A valine on one strand of the phage tail assembly protein from Parasutterella was the meeting point for two phenylalanines, each from a different helix of a 90-residue minibinder. The structures and binding changes described here came from computation, and none was measured.

Target sequence: MELVYPLKFGEETITNIEFKRPKQKLIRKLGYPFALKEDGEVRFFPDIVARYISELAALPMSVVDEMDAEDVLSASAEIVSFFGKDRPMVS

Starting binder: NNSITIEERENFFEMAERFERSVEKQLRRYPGIPGDEFERAFRRLKRLYERYRGRNMSRRQQEEWRRILLRLIKAFLKIIFAAEALEANQ

Here is the predicted structure of the unmutated complex.
């Protein structure tokens, strides 16, 4: 994933990030990044998504916290795409 | 280089259908939220799903599927975030 707004990490500039697929151990630890409610509404959990970005791109949370909202949105879409096989938890 | 199975495409399309129903509800509730980007992406994904249902896709076709799916999810999230911001003002 190409960043629209590059990140600073020490003296390095990060312009691209890549996500590994989450394994079951990580999913058990963090939970699902979205849920289907009984009425069919979808609830999104930004705190969980930020943790997935940190873990799957190997970035400290302090760096993830500096990501522009546009790049967070693109990263969130990448994270959600990993969960197409499983039903989200009902909240 | 991710190979997408027939079953995986069905699961992703089912998720996309759930997102489409959620978008319809939000746009009825908040008509000022633009929905055209999501609707275009959903129609395009639906056409690809129906065209290749039960068939293997080439590498180029799988890349197109993934690109449209990511656009659909991104457009969905924009709508959900816009709706949440409007609800917070209630």
């Amino acid at each position: 994933m190409e960043l629209v707004y590059p990140l600073k990490f020490g003296e390095e500039t990060i312009t691209n990030i890549e996500f590994k697929r989450p394994k079951q151990k990580l999913i058990r630890k963090l939970g699902y990044p979205f849920a289907l409610k009984e009425d069919g509404e979808v609830r999104f959990f930004p705190d969980i998504v930020a943790r997935y970005i940190s873990e799957l791109a190997a970035l400290p949370m302090s760096v993830v916290d500096e990501m522009d909202a546009e790049d967070v949105l693109s990263a969130s879409a990448e994270i959600v795409s990993f969960f197409g096989k499983d039903r989200p938890m009902v909240s | 280089n991710n190979s997408i199975t027939i079953e995986e495409r069905e699961n992703f399309f089912e998720m996309a259908e759930r997102f489409e129903r959620s978008v319809e509800k939000q746009l009825r509730r908040y008509p000022g939220i633009p929905g055209d980007e999501f609707e275009r992406a959903f129609r395009r994904l639906k056409r690809l799903y129906e065209r290749y249902r039960g068939r293997n896709m080439s590498r180029r076709q799988q890349e197109e599927w993934r690109r449209i799916l990511l656009r659909l999810i991104k457009a969905f999230l924009k709508i959900i975030f816009a709706a949440e911001a409007l609800e917070a003002n209630q």

That valine was target Val42, and the phenylalanines were binder Phe19 in helix 1 and Phe76 in helix 3. Helix 1 also reached the target's loops, while helix 3 lay along the target helix carrying Leu73, Ala77 and Val80. Each trial mutated the incumbent, the best design up to that point.

Trial 1 combined Gln26→His in binder helix 1 with Arg66→Ser in helix 3, and computed binding went down. Gln26 had hydrogen-bonded to target Glu41, which histidine only grazed, and serine could not replace the salt bridge from Arg66 to target Glu78. Either loss could have contributed, and the starting design stayed the incumbent.

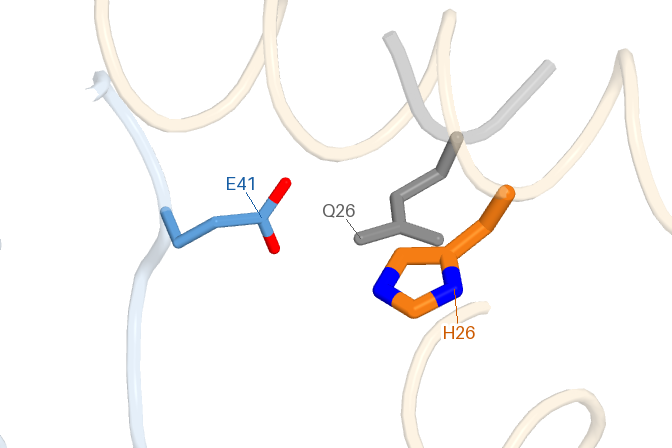
Gln26→His beside target Glu41, with the old side chain in gray, the new one in orange and the target in blue. These views use one predicted model apiece and draw its polar contacts as dashes; the text follows the consensus of the predictions, so the two can differ.

Ile73→Arg, in binder helix 3, was predicted to be strongly deleterious in trial 2. Isoleucine had nestled against target Ala77, Val80 and Ser81, whereas the mutant could not be placed reliably on the target. A long, charged side chain probably suited this largely nonpolar patch poorly.

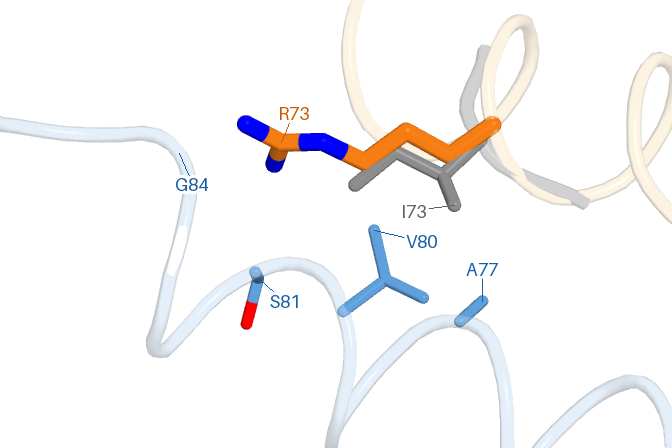
Ile73→Arg with target Ala77, Val80, Ser81 and Gly84.

Trial 3 paired Leu70→Ala with Lys74→Glu in the same helix, and computed binding fell sharply. Leu70 had rested on target Ala77 and Glu78, while Lys74 had touched target Leu73, hydrogen-bonded to Ser74 and formed a salt bridge with Glu70. No trustworthy arrangement of the complex emerged, and this trial could not separate the lost bulk from the reversed charge.

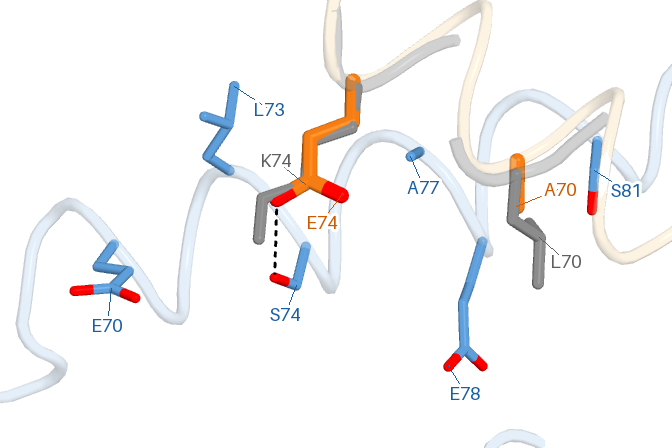
Leu70→Ala and Lys74→Glu with target Glu70, Leu73, Ser74, Ala77 and Glu78.

With Phe12→Gln in helix 1, the design in trial 4 was expected to be a much stronger binder. The ring had lain against target Ser81 and Gly84, and the amide replacing it hydrogen-bonded to the backbone of Ser81. Backbone groups near a helix end often lack partners, which may explain the preference for a polar side chain. Binder Glu8 also gained a salt bridge with target Arg21. This design became the incumbent.

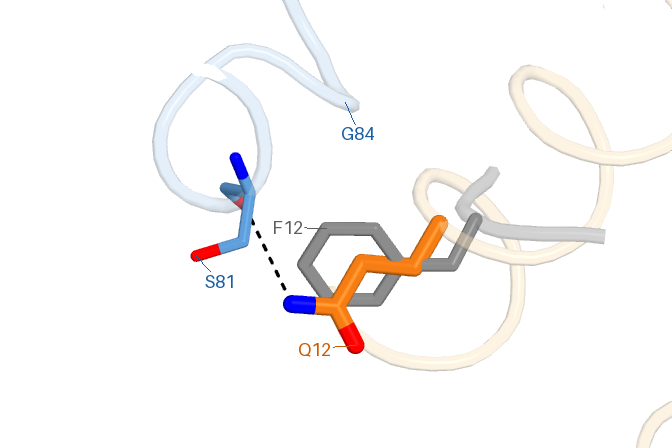
Phe12→Gln beside target Ser81 and Gly84.

In trial 5, Ile73→Phe in binder helix 3 sent computed binding far down. The ring met the same target residues as isoleucine, Ala77, Val80 and Ser81, but binder Met15 lost contact with target Gly84. Hydrophobicity alone seemed insufficient, and the larger ring may have disturbed how the neighboring helix sat.

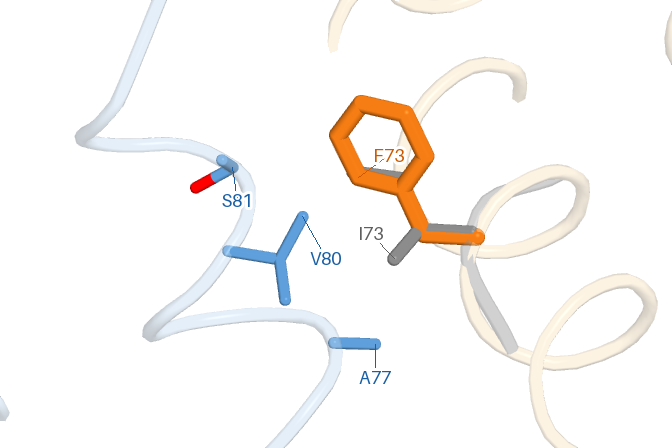
Ile73→Phe with target Ala77, Val80 and Ser81.

Trial 6 tested Arg66→Leu in binder helix 3, which was predicted to be deleterious. The salt bridge to target Glu78 disappeared, and leucine found no lasting partner. This single mutation suggested that the charge pair was useful, consistent with the result when serine occupied the position in trial 1.

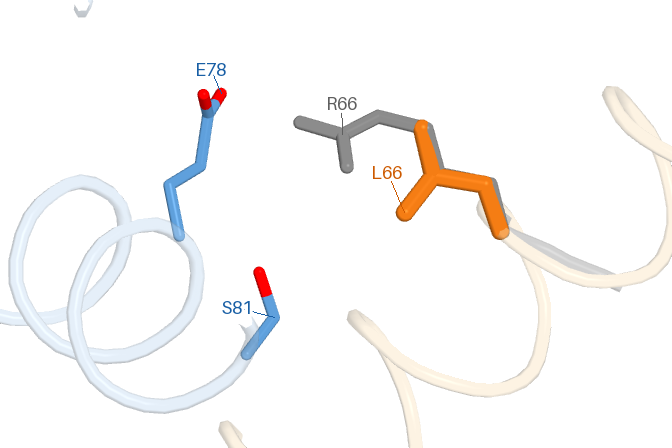
Arg66→Leu with target Glu78 and Ser81.

Arg21→Ala, in binder helix 1, left computed binding essentially unchanged in trial 7. Neither side chain kept up any contact with the target, so there was apparently little to lose or gain. The incumbent retained its arginine.

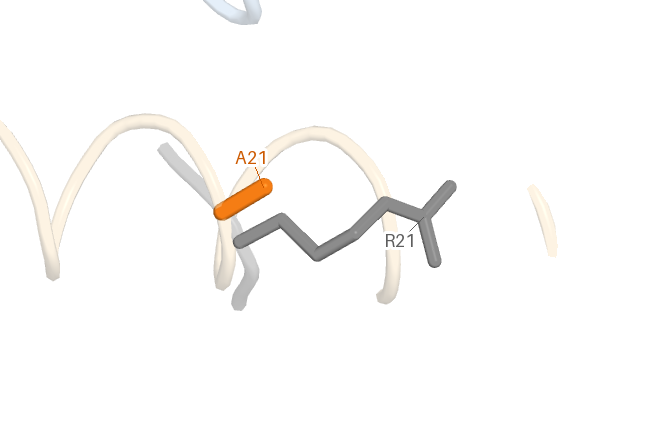
Arg21→Ala on the binder, with no target residue near enough to be drawn.

Trial 8 introduced Leu70→Tyr in helix 3, giving what was expected to be a much weaker binder. Tyrosine still lay on target Ala77 and Glu78, but contacts changed along helix 1. Binder Gln12 lost its hydrogen bond to target Ser81, binder Met15 left target Val80, and binder Lys25 traded a backbone bond with target Asp39 for a salt bridge with Glu41. The added bulk plausibly shifted the binder's seating.

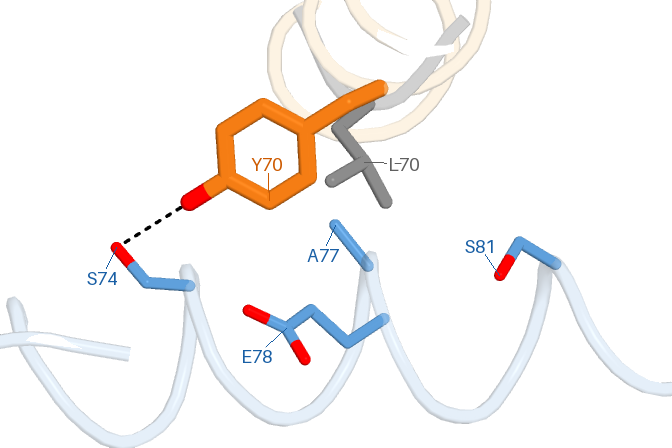
Leu70→Tyr with target Ser74, Ala77, Glu78 and Ser81.

In trial 9, Arg29→Lys in binder helix 1 was predicted to be neutral. Lysine kept the positive charge but not the salt bridge to target Glu41, and binder Lys25 lost its bond to the backbone of target Asp39. Neither interaction appeared to contribute much, and the incumbent stood.

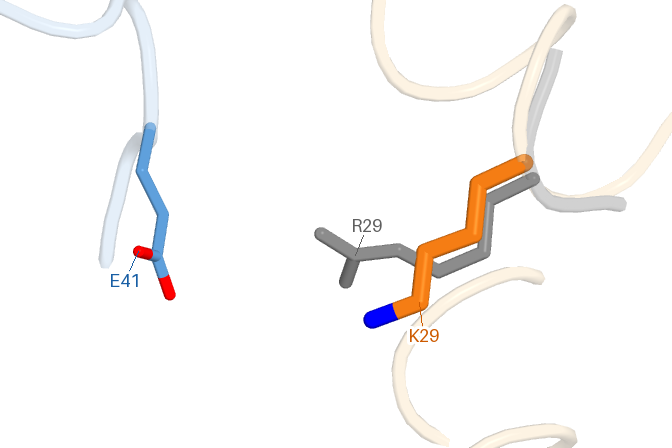
Arg29→Lys near target Glu41.

Trial 10 made the mutation Lys74→Val in binder helix 3, and computed binding dropped. Valine preserved the contact with target Leu73 but had no polar group to offer target Ser74. The missing hydrogen bond was a likely cause, although valine's low preference for helices could also have mattered.

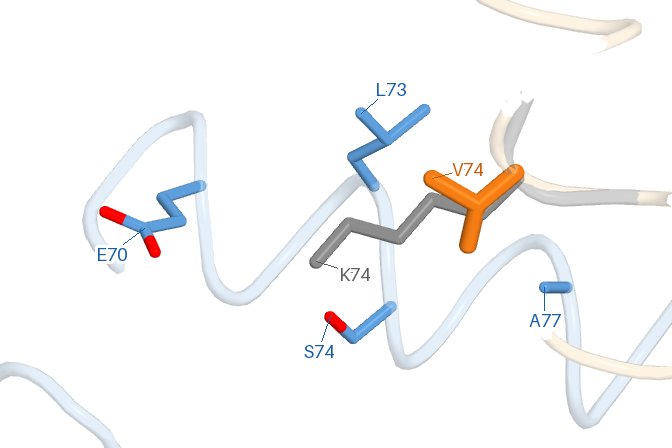
Lys74→Val with target Glu70, Leu73, Ser74 and Ala77.

Arg29→Gln, in binder helix 1, made no appreciable difference to computed binding in trial 11 and was not kept. Both the charge and the bridge to target Glu41 were gone this time. Salt bridges can be worth little when water solvates the separated partners about as well, which may have applied here.

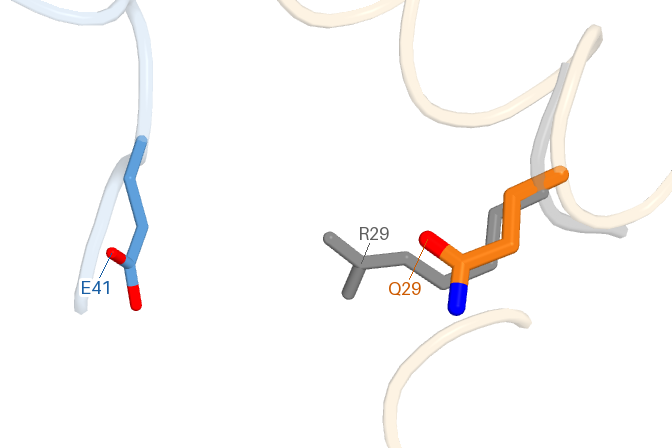
Arg29→Gln near target Glu41.

Trial 12 brought Phe76→Leu to binder helix 3, with a neutral predicted effect. Leucine fell short of target Val42, where the ring had rested, but binder Ile80 moved into contact with that valine. The neighbor may have compensated for the smaller side chain. Phe76 remained in the incumbent.

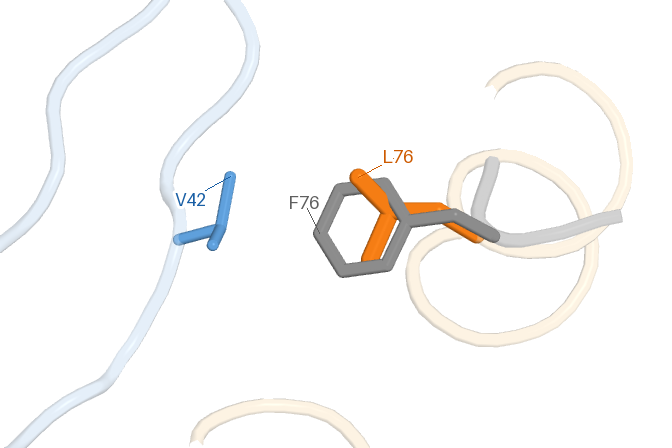
Phe76→Leu near target Val42.

In trial 13, Asn11→Gly in binder helix 1 raised computed binding. Asparagine had pressed against the target loop at Gly84 and Lys85, which glycine hardly reached. No new contact explained the gain, though removing the side chain might have relieved an awkward fit. The new incumbent carried both Gly11 and Gln12.

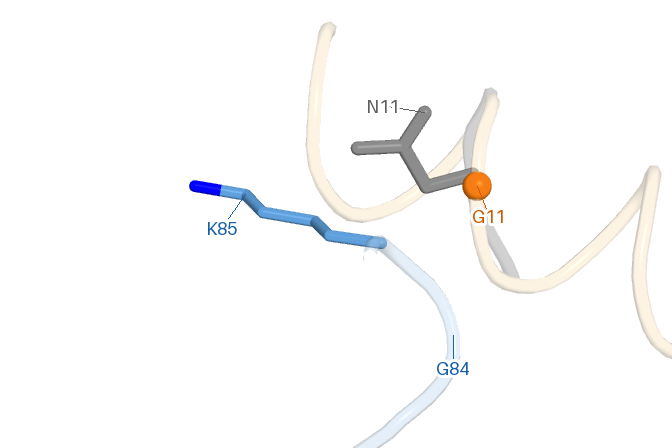
Asn11→Gly beside target Gly84 and Lys85.

Trial 14 joined Gln12→His in binder helix 1 to Ile73→Val in helix 3, a pair predicted to be strongly deleterious. Histidine maintained the hydrogen bond to the backbone of target Ser81. Valine touched target Ala77 and Val80 but no longer Ser81, and binder Met15 parted from Val80. Looser packing was a plausible explanation, but neither mutation was tested alone.

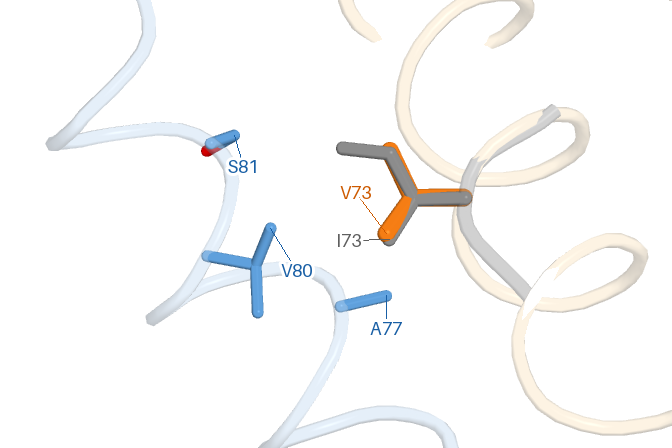
Ile73→Val with target Ala77, Val80 and Ser81.

Glu14→Asp in binder helix 1 and Ile73→Ala in helix 3 came together in trial 15, and computed binding went down steeply. Neither acid at position 14 had a stable target partner, while alanine reached only target Ala77. Binder Gln12, Met15 and Phe19 also lost their respective contacts with target Ser81, Val80 and Val42. The pattern suggested an underfilled position 73, without excluding a cost from aspartate.

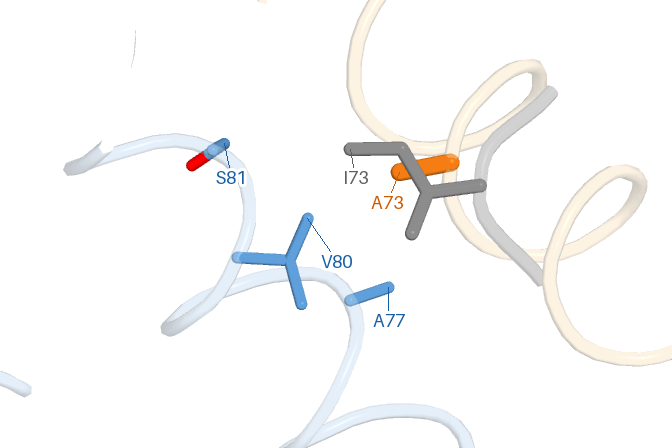
Ile73→Ala with target Ala77, Val80 and Ser81.

Trial 16 took Lys74→Glu by itself in binder helix 3, and it was predicted to be neutral. Like lysine, and unlike valine, glutamate both touched target Leu73 and hydrogen-bonded to Ser74, so that bond seemed to matter more than the sign of the charge. The result also pointed toward Leu70→Ala as the main problem in trial 3, although the incumbent had changed since then. Lys74 was retained.

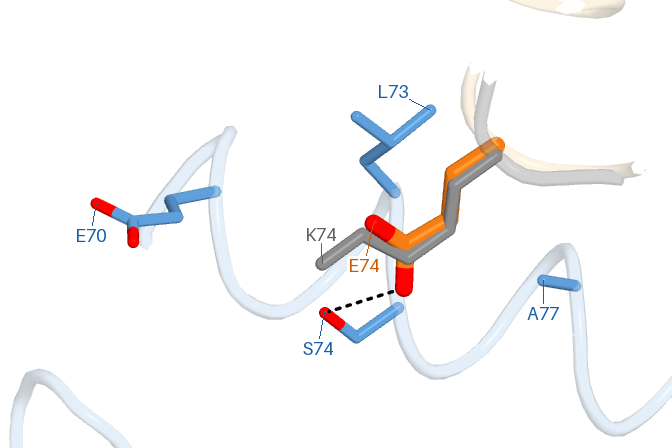
Lys74→Glu with target Glu70, Leu73, Ser74 and Ala77.

Carrying Arg18→Ile and Lys25→Ile in helix 1, the design in trial 17 was expected to be a stronger binder. Ile18 preserved the contact with target Leu36 while removing a positive charge that had sat near target Arg87. Ile25 gave up lysine's bond to the backbone of target Asp39 and settled against Gly40 and Glu41. Between them, binder Ser22 now touched target Val42 and hydrogen-bonded to its backbone, and farther along, binder Arg29 paired with target Glu41. Less repulsion and a closer fit to the strands could both have helped. The two mutations entered the incumbent together, their separate contributions unknown.

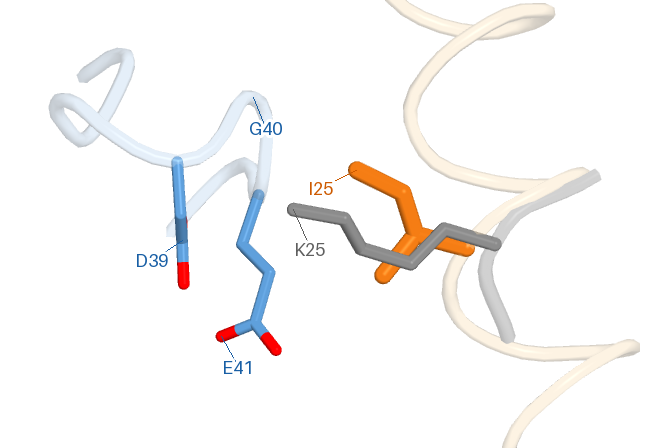
Lys25→Ile with target Asp39, Gly40 and Glu41.

In trial 18, Arg29→Tyr in binder helix 1 left computed binding about level and was not adopted. Tyrosine made no persistent contact in place of the salt bridge to target Glu41. As with lysine and glutamine, that bridge appeared dispensable.

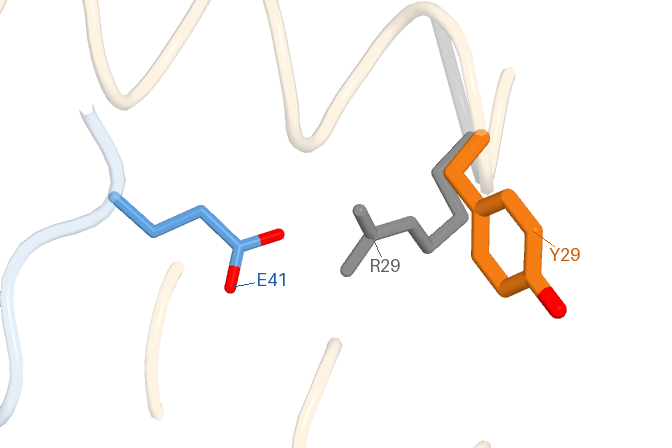
Arg29→Tyr near target Glu41.

The best design overall was the incumbent from trial 17, carrying Asn11→Gly, Phe12→Gln, Arg18→Ile and Lys25→Ile. It was expected to be a much stronger binder than the starting design, and its interface was modelled with confidence.

Final binder: NNSITIEEREGQFEMAEIFERSVEIQLRRYPGIPGDEFERAFRRLKRLYERYRGRNMSRRQQEEWRRILLRLIKAFLKIIFAAEALEANQ

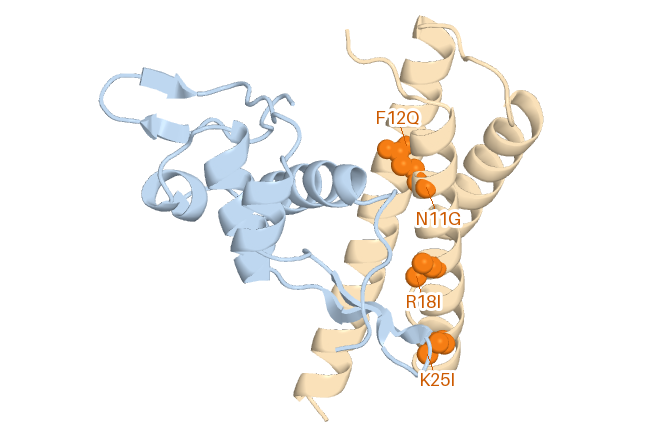
The whole final complex, with the target in pale blue, the binder in pale orange and the side chains that differ from the start as orange spheres.

Against the target's helix, the predictions favored medium-sized aliphatic side chains: binder Ile73 on target Ala77, Val80 and Ser81, and binder Leu70 on target Ala77 and Glu78. Aromatic rings at either position, or arginine at 73, were strongly disfavored, and smaller residues fared badly too, though only ever alongside another mutation. Around this core, the preferred binder had arginine at 66 to pair with target Glu78 and a long polar side chain at 74 to hydrogen-bond with target Ser74. Nonpolar replacements at those two positions lowered computed binding.

Along binder helix 1, the predictions favored glutamine at 12 for the backbone of target Ser81, and glycine over asparagine at 11 beside the target loop. Facing the target's strands, they preferred isoleucines at 18 and 25, as a pair, to the original positive residues. Binder positions 21 and 29 tolerated every replacement tried, and even Phe76, resting on target Val42, could give way to leucine with little predicted change.